User: The site on this N-acetyltransferase domain-containing protein from Vibrio mixes aromatic and methionine side chains with several glutamates. How can a minibinder cover the greasy surface without stranding those charges away from water?

Target: MQIRPITVNDIDHFISLWNRVYEEGEYLRSPAPDKAMLSEVITRVEKESIPQFVAFDGKRLVGSIEIFPAEMCGYEGGEFARTGILGIHIDRHYRNQGLGKKLLTTAIQSGWQYGYDTIALNVYKTNHPAIALYEKFGFEHCGELGEVLLTNGKYLMSQKMVLKHP

Starting binder: MTPREAAAEALRRDAAGLGLDKDDPIVQKLALAAVRQYERRHGPFDVDDPEVRATLRARLANFVYAYLFPGVPPLPD

Backbone model:
Amino acid sequence: MQIRPITVNDIDHFISLWNRVYEEGEYLRSPAPDKAMLSEVITRVEKESIPQFVAFDGKRLVGSIEIFPAEMCGYEGGEFARTGILGIHIDRHYRNQGLGKKLLTTAIQSGWQYGYDTIALNVYKTNHPAIALYEKFGFEHCGELGEVLLTNGKYLMSQKMVLKHP
Amino acid sequence: MTPREAAAEALRRDAAGLGLDKDDPIVQKLALAAVRQYERRHGPFDVDDPEVRATLRARLANFVYAYLFPGVPPLPD
């Protein structure tokens, strides 16, 4: 299992992972965006050394994690200037095997080195394994964000969790 | 139409190159949000300046990516 920063050459594998997780109908609101859009995002990630990591098992991308600047995600206001927004995908066959912990450890350390003083994430209330893992890392609940309609017609309640730099 | 709204409309014409529907209400809101954020940081701008336009396209792509990912931020009013 190799964990390393994402590159633009990983986009097809990243799309494949996104769509595999999306097809489960429990975690992602929509299929992967167009490759042109992802190229814009990941080119910036590489250029600015924004924390985003991929996990490969041989030639298969099986996990990804990112911590993007809050302003990149559309957040406004100076209180978000040093806030990173965390997102994670793990292939269903690689869950509950310590991969999530390895990805979180790598990305959070990189986020502190990047200059964040706060890392925030949104998680569906029904995603109990993810919530438990985040709690073990010290993330604390910080309110509800509202319902999200998935393309399969399911509504899920999204909530916010926050980790402050020690 | 305000200059900010006109710039957002111009930016939305680039949506197809990102695989986006320029008439999707979410794309409309996020294009305006990208223009607002750019103006706040850089002051008045010309949306037809190629460097400005490229930066705005990248912001739109970033905002749409964040909207699709599990960590969806609230859309600005």

Model: It must balance nonpolar packing with polar partners, here mostly from its third helix. The structures are models, and every verdict on binding comes from calculation rather than measurement. Each trial is compared with the reference, the best design so far.

User: Trial 1 is L18Y/G19D/R41Q/L68F. Binder L18 and G19 graze the target around D34, R41 pairs with target E71, and L68 rests on target W18 and P33.

Model: Computed binding drops sharply. The salt bridge disappears, the aspartate sits beside like-charged target D34, the tyrosine meets target A36 and M37, and the phenylalanine trades target P33 for S30. Blame cannot be assigned to one change.

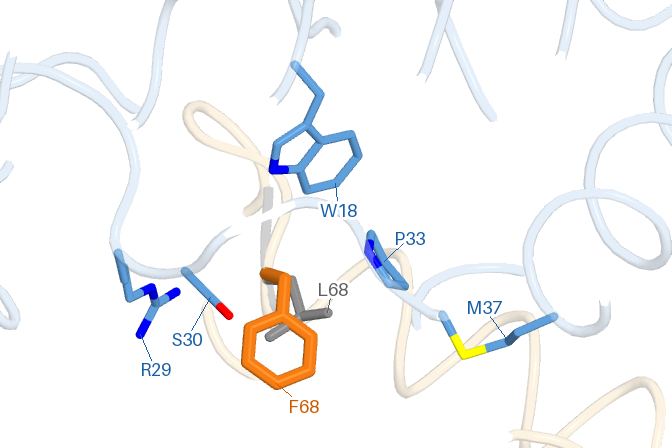
L68F by target W18, S30 and P33, with the old side chain gray, the new one orange and target residues blue. These views use one predicted model apiece and draw its polar contacts as dashes; the text goes by what most predictions agree on, which may be fewer bonds.

User: Trial 2 is A61D/F63W/V64I/A66M, in helix 3. The old residues touch target E40, M72 through G74, M37 and C73, respectively.

Model: It ranks far worse, with no reliable pose. Crowding is plausible, as is repulsion from target E40.

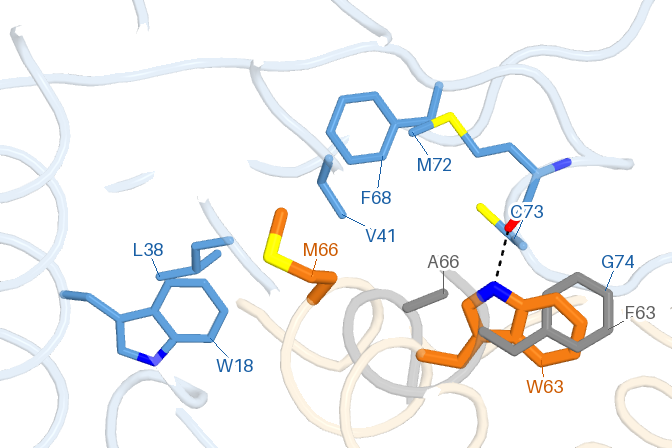
F63W and A66M near target M72, C73 and G74.

User: Trial 3 is Y65L. The tyrosine nestles among target F14, W18, M37, L38, V41 and F68 and hydrogen-bonds to target E66.

Model: This is predicted to weaken binding greatly, and the model finds no convincing placement. Leucine probably underfills the pocket, and it has no hydroxyl for the glutamate.

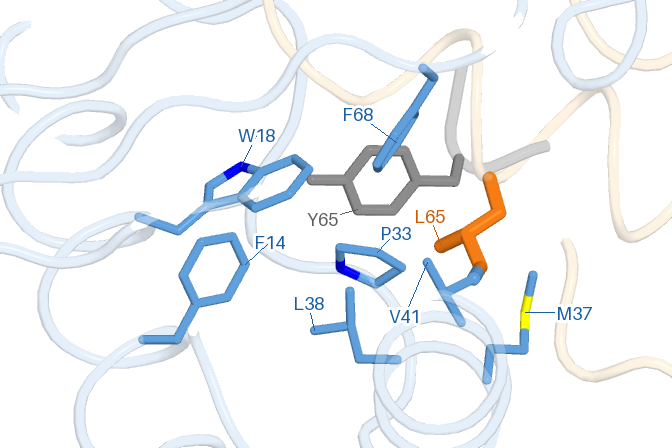
Y65L among target F14, W18, L38, V41 and F68.

User: Trial 4 takes L68F alone, replacing the leucine against target W18 and P33.

Model: The calculation strongly disfavors it. The ring keeps both neighbors and adds target S30, while binder V64 loses target M37. Its bulk may shift the helix.

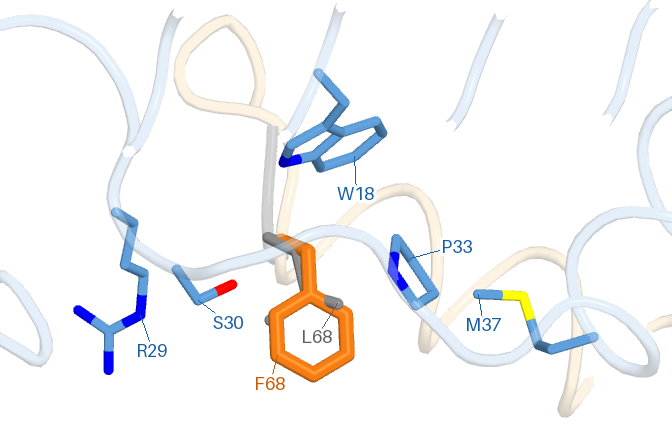
L68F beside target W18, S30 and P33.

User: Trial 5 is R12P, in helix 1, where the arginine has no lasting target contact.

Model: It ranks better and becomes the reference. The proline makes no steady contact either. Binder R57 gains a salt bridge to target E40 while binder R41 loses its own to target E71, so the contacts offer no clear explanation.

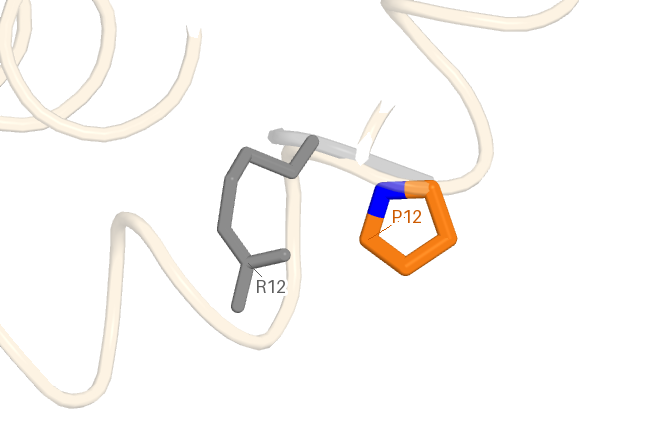
R12P, with the old binder laid onto the new pose and no target residue close enough to draw.

User: Trial 6 is G19N. This loop glycine just brushes target D34.

Model: Computed binding falls steeply. Asparagine lies against target D34, and binder V72 loses a backbone hydrogen bond to target N122. The loop may need glycine's flexibility or small size.

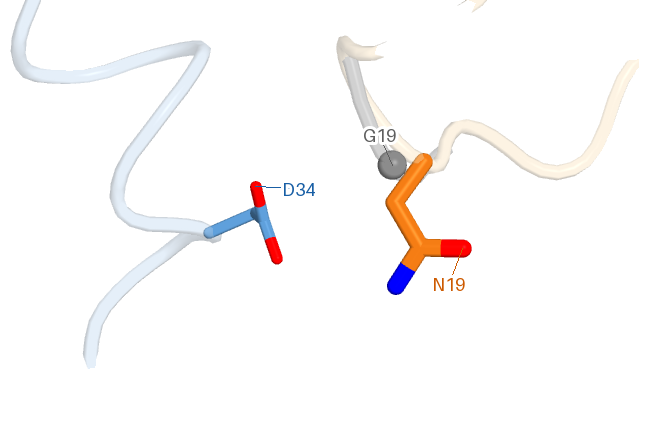
G19N next to target D34.

User: Trial 7 is P70E. The proline, ending helix 3, leans on target L28 and H89.

Model: It is predicted to be tolerated, and the reference stays. Glutamate only skims target N122, suggesting that the proline's contacts add little.

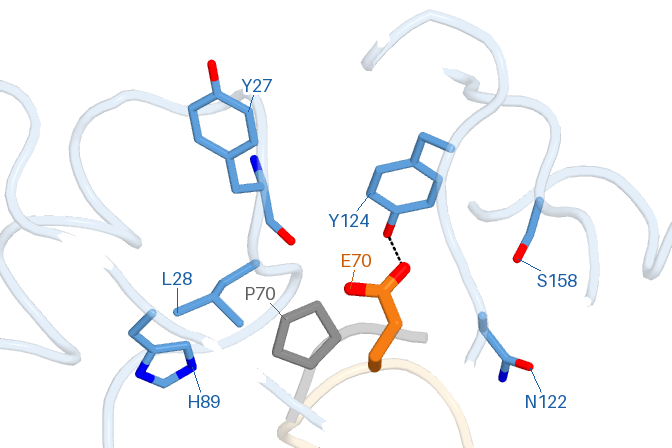
P70E near target L28, H89 and N122.

User: Trial 8 replaces that same proline with P70M.

Model: This is predicted to strengthen binding and is carried forward. Methionine reaches target E66, F68, C73 and I85, while binder Y65 gains a hydrogen bond to target Q52. A flexible nonpolar chain likely fills space that proline left empty.

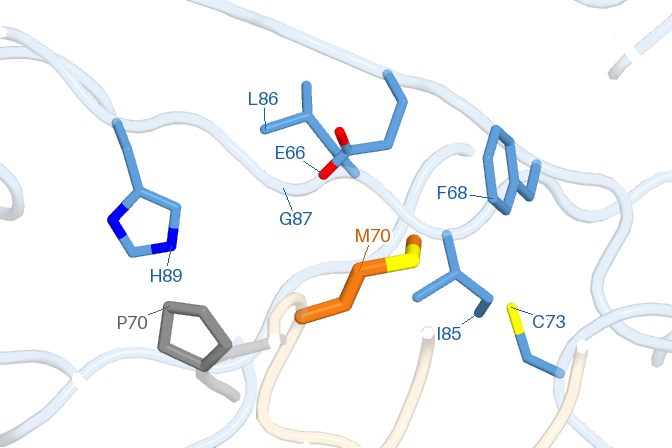
P70M against target E66, F68, C73 and I85.

User: Trial 9 is L18I/A61Q/L68A/L75N. The old residues touch target M37, E40, W18 plus S30, and G74, respectively.

Model: It ranks worse. Isoleucine keeps target M37, and glutamine and asparagine hydrogen-bond to target E40 and G74, but alanine retains only target W18. Lost packing may outweigh the new bonds, though no change is isolated.

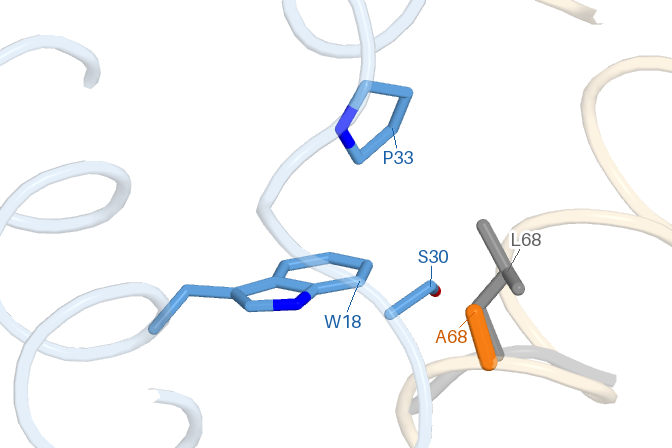
L68A by target W18, S30 and P33.

User: Trial 10 is F69R. The phenylalanine contacts target F14, W18, L28, E66 and H89.

Model: Computed binding is about level, so the reference stands. Arginine loses target L28 but still lies along the aromatics, adding a salt bridge to target E66 and a hydrogen bond to target S64. These gains may just repay the cost of burying a charge.

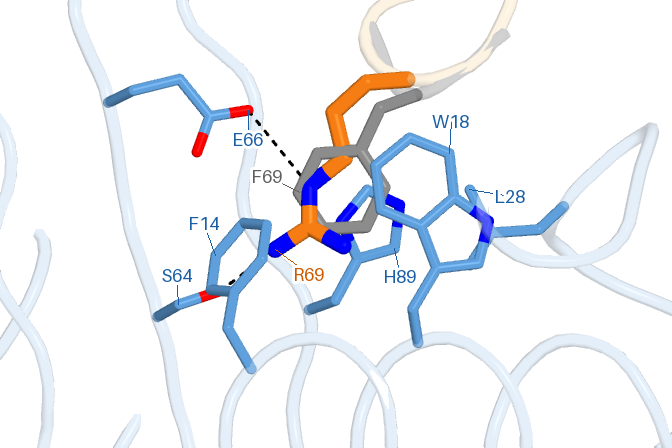
F69R among target F14, W18, S64, E66 and H89.

User: Trial 11 is N62S, where asparagine sits against target M72.

Model: It ranks about the same and is not kept. Serine preserves the contact and hydrogen-bonds to that residue's backbone, so a smaller polar group seems sufficient.

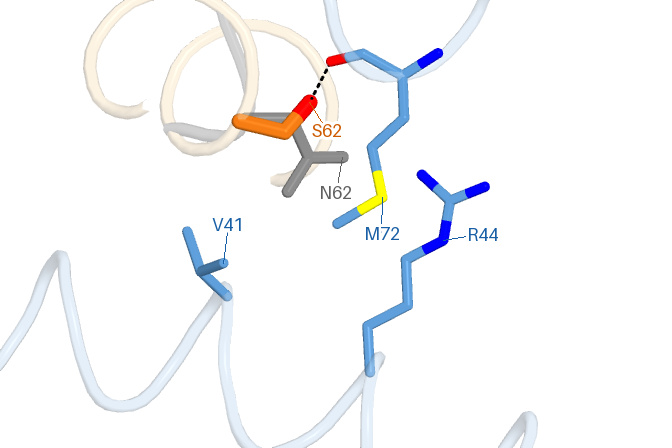
N62S beside target R44 and M72.

User: Trial 12 is G19K/R40Y/M70Y/L75T. Binder G19 borders target D34, R40 pairs with target E76, M70 occupies the patch around target I85, and L75 touches target G74.

Model: The set is predicted to be very damaging. Binder Y70 hydrogen-bonds to target E66 and I85 but loses target F68 and C73. The salt bridge goes, lysine meets target D34, and threonine hardly reaches target G74. Any of these could contribute.

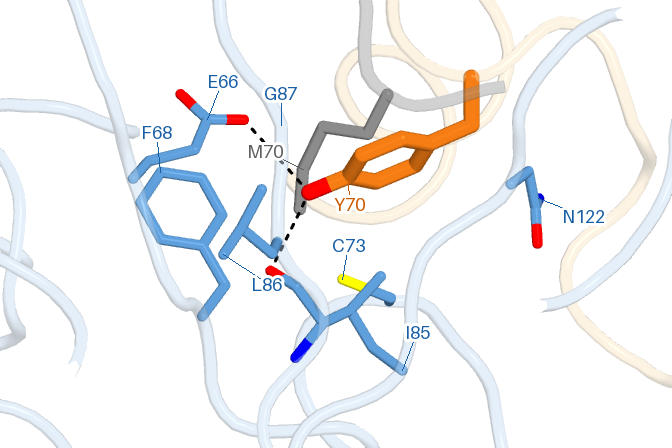
M70Y near target E66, F68, C73 and I85.

User: Trial 13 is F69Y, returning to the ring beside target F14, W18 and H89.

Model: Predicted binding is essentially unchanged, and phenylalanine stays. Tyrosine keeps the packing and adds a hydrogen bond to target S64, perhaps merely replacing bonds to water.

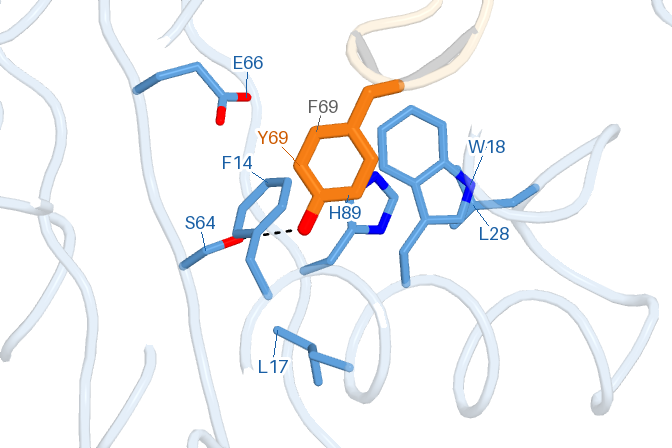
F69Y among target F14, W18, S64 and H89.

User: Trial 14 is L20Y. This loop leucine lightly touches target M37.

Model: The calculation disfavors it. Tyrosine presses on target M37, while binder R57 loses its salt bridge to target E40. The larger ring may disturb its neighbors.

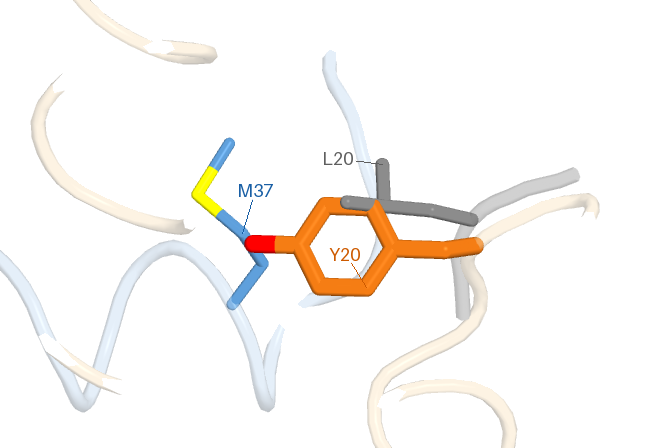
L20Y against target M37.

User: Trial 15 is G17A/R57L/F69R/L75P. Binder G17 grazes target A36, R57 pairs with target E40, F69 lies by target F14 and W18, and L75 touches target G74.

Model: Computed binding goes up, making this the reference. Arginine again engages target E66 and S64, proline covers target G74 and Y75, alanine still only grazes, and leucine gives up the salt bridge. F69R alone was neutral, so the gain presumably involves the other changes, perhaps through a steadier helix or stiffer tail.

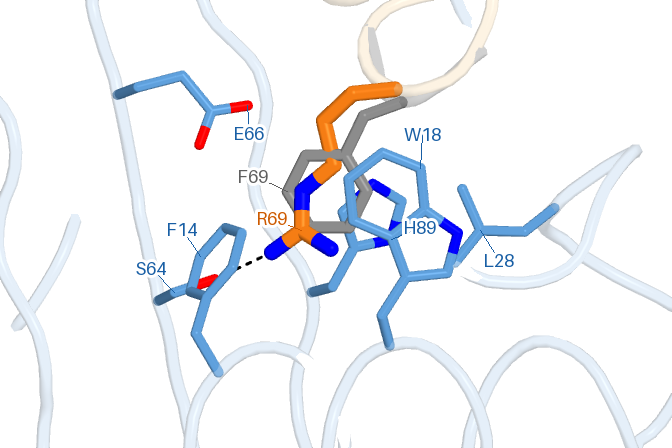
F69R with target W18, S64, E66 and H89.

User: Trial 16 is L18N/R59Q/F63Y/P73I. Binder L18 touches target M37, R59 pairs with target E71 near R44, F63 covers target M72 through G74, and P73 bonds to target Y75 through its backbone.

Model: It ranks much worse. Asparagine and tyrosine keep the old contacts, but glutamine swaps the salt bridge for a hydrogen bond to target E71's backbone. The tail loses its backbone bonds to target Y75, so a loosened tail is one possible cause.

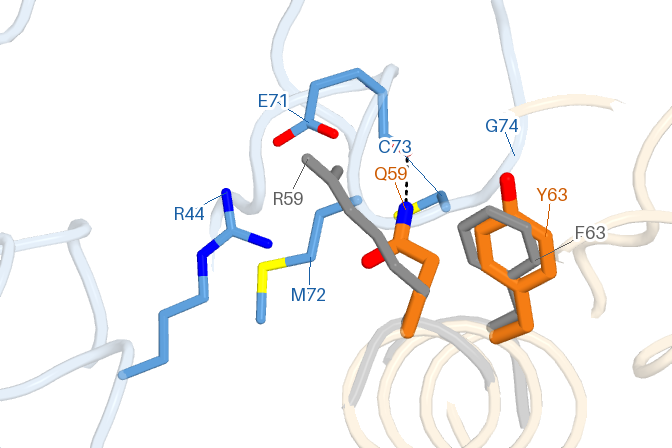
F63Y and R59Q near target R44, E71, M72 and C73.

User: Trial 17 is G19Q/R41N/A61P/R69Y. Binder G19 borders target D34, R41 pairs with target E71 and E76, A61 touches target E40, and R69 pairs with target E66.

Model: This is predicted to weaken binding. Those salt bridges vanish, although tyrosine regains target L28 and glutamine meets target D34. Proline adds target M37 but could distort helix 3. The effects cannot be separated.

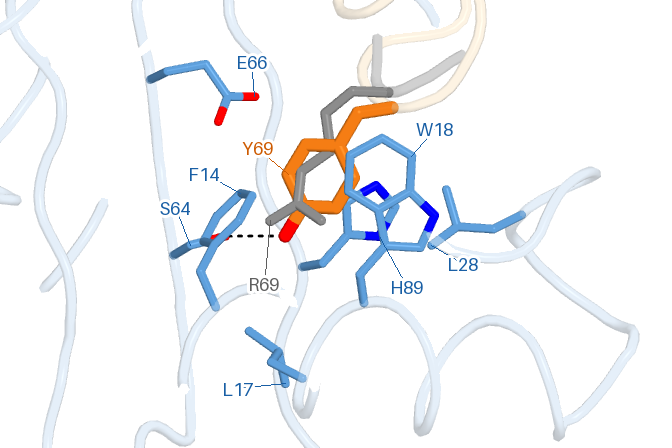
R69Y among target W18, L28, S64 and E66.

User: Which design comes out best overall?

Model: The one from trial 15, carrying R12P/G17A/R57L/F69R/P70M/L75P. It ranks far better than the start, with a confidently predicted interface.

Final binder: MTPREAAAEALPRDAAALGLDKDDPIVQKLALAAVRQYERRHGPFDVDDPEVRATLLARLANFVYAYLRMGVPPPPD

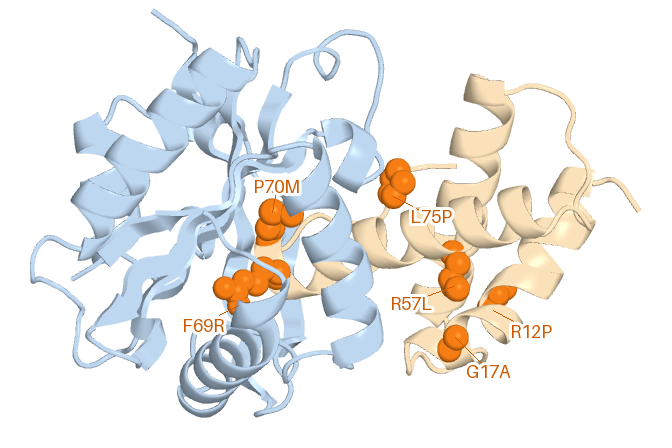
The final complex, with the target pale blue, the binder pale orange and side chains that differ from the start as orange spheres.

User: So what does this target want from a binder?

Model: The predictions favor a helix anchored by tyrosine at binder position 65, its ring enclosed and its hydroxyl paired with target E66 and Q52. They favor leucine at 68, against target W18, and flexible, nonpolar methionine at 70, toward target F68 and I85. Position 69 accepts phenylalanine, tyrosine or arginine, and 62 accepts asparagine or serine.

At the rim, the best model pairs binder R40, R41 and R59 with target E71 and E76, and lays binder F63 and a proline-rich tail along target M72 through Y75, though none of these was tested singly. The predictions argue against replacing binder G19, shrinking Y65 to leucine, or putting aromatic rings at binder positions 20 and 68.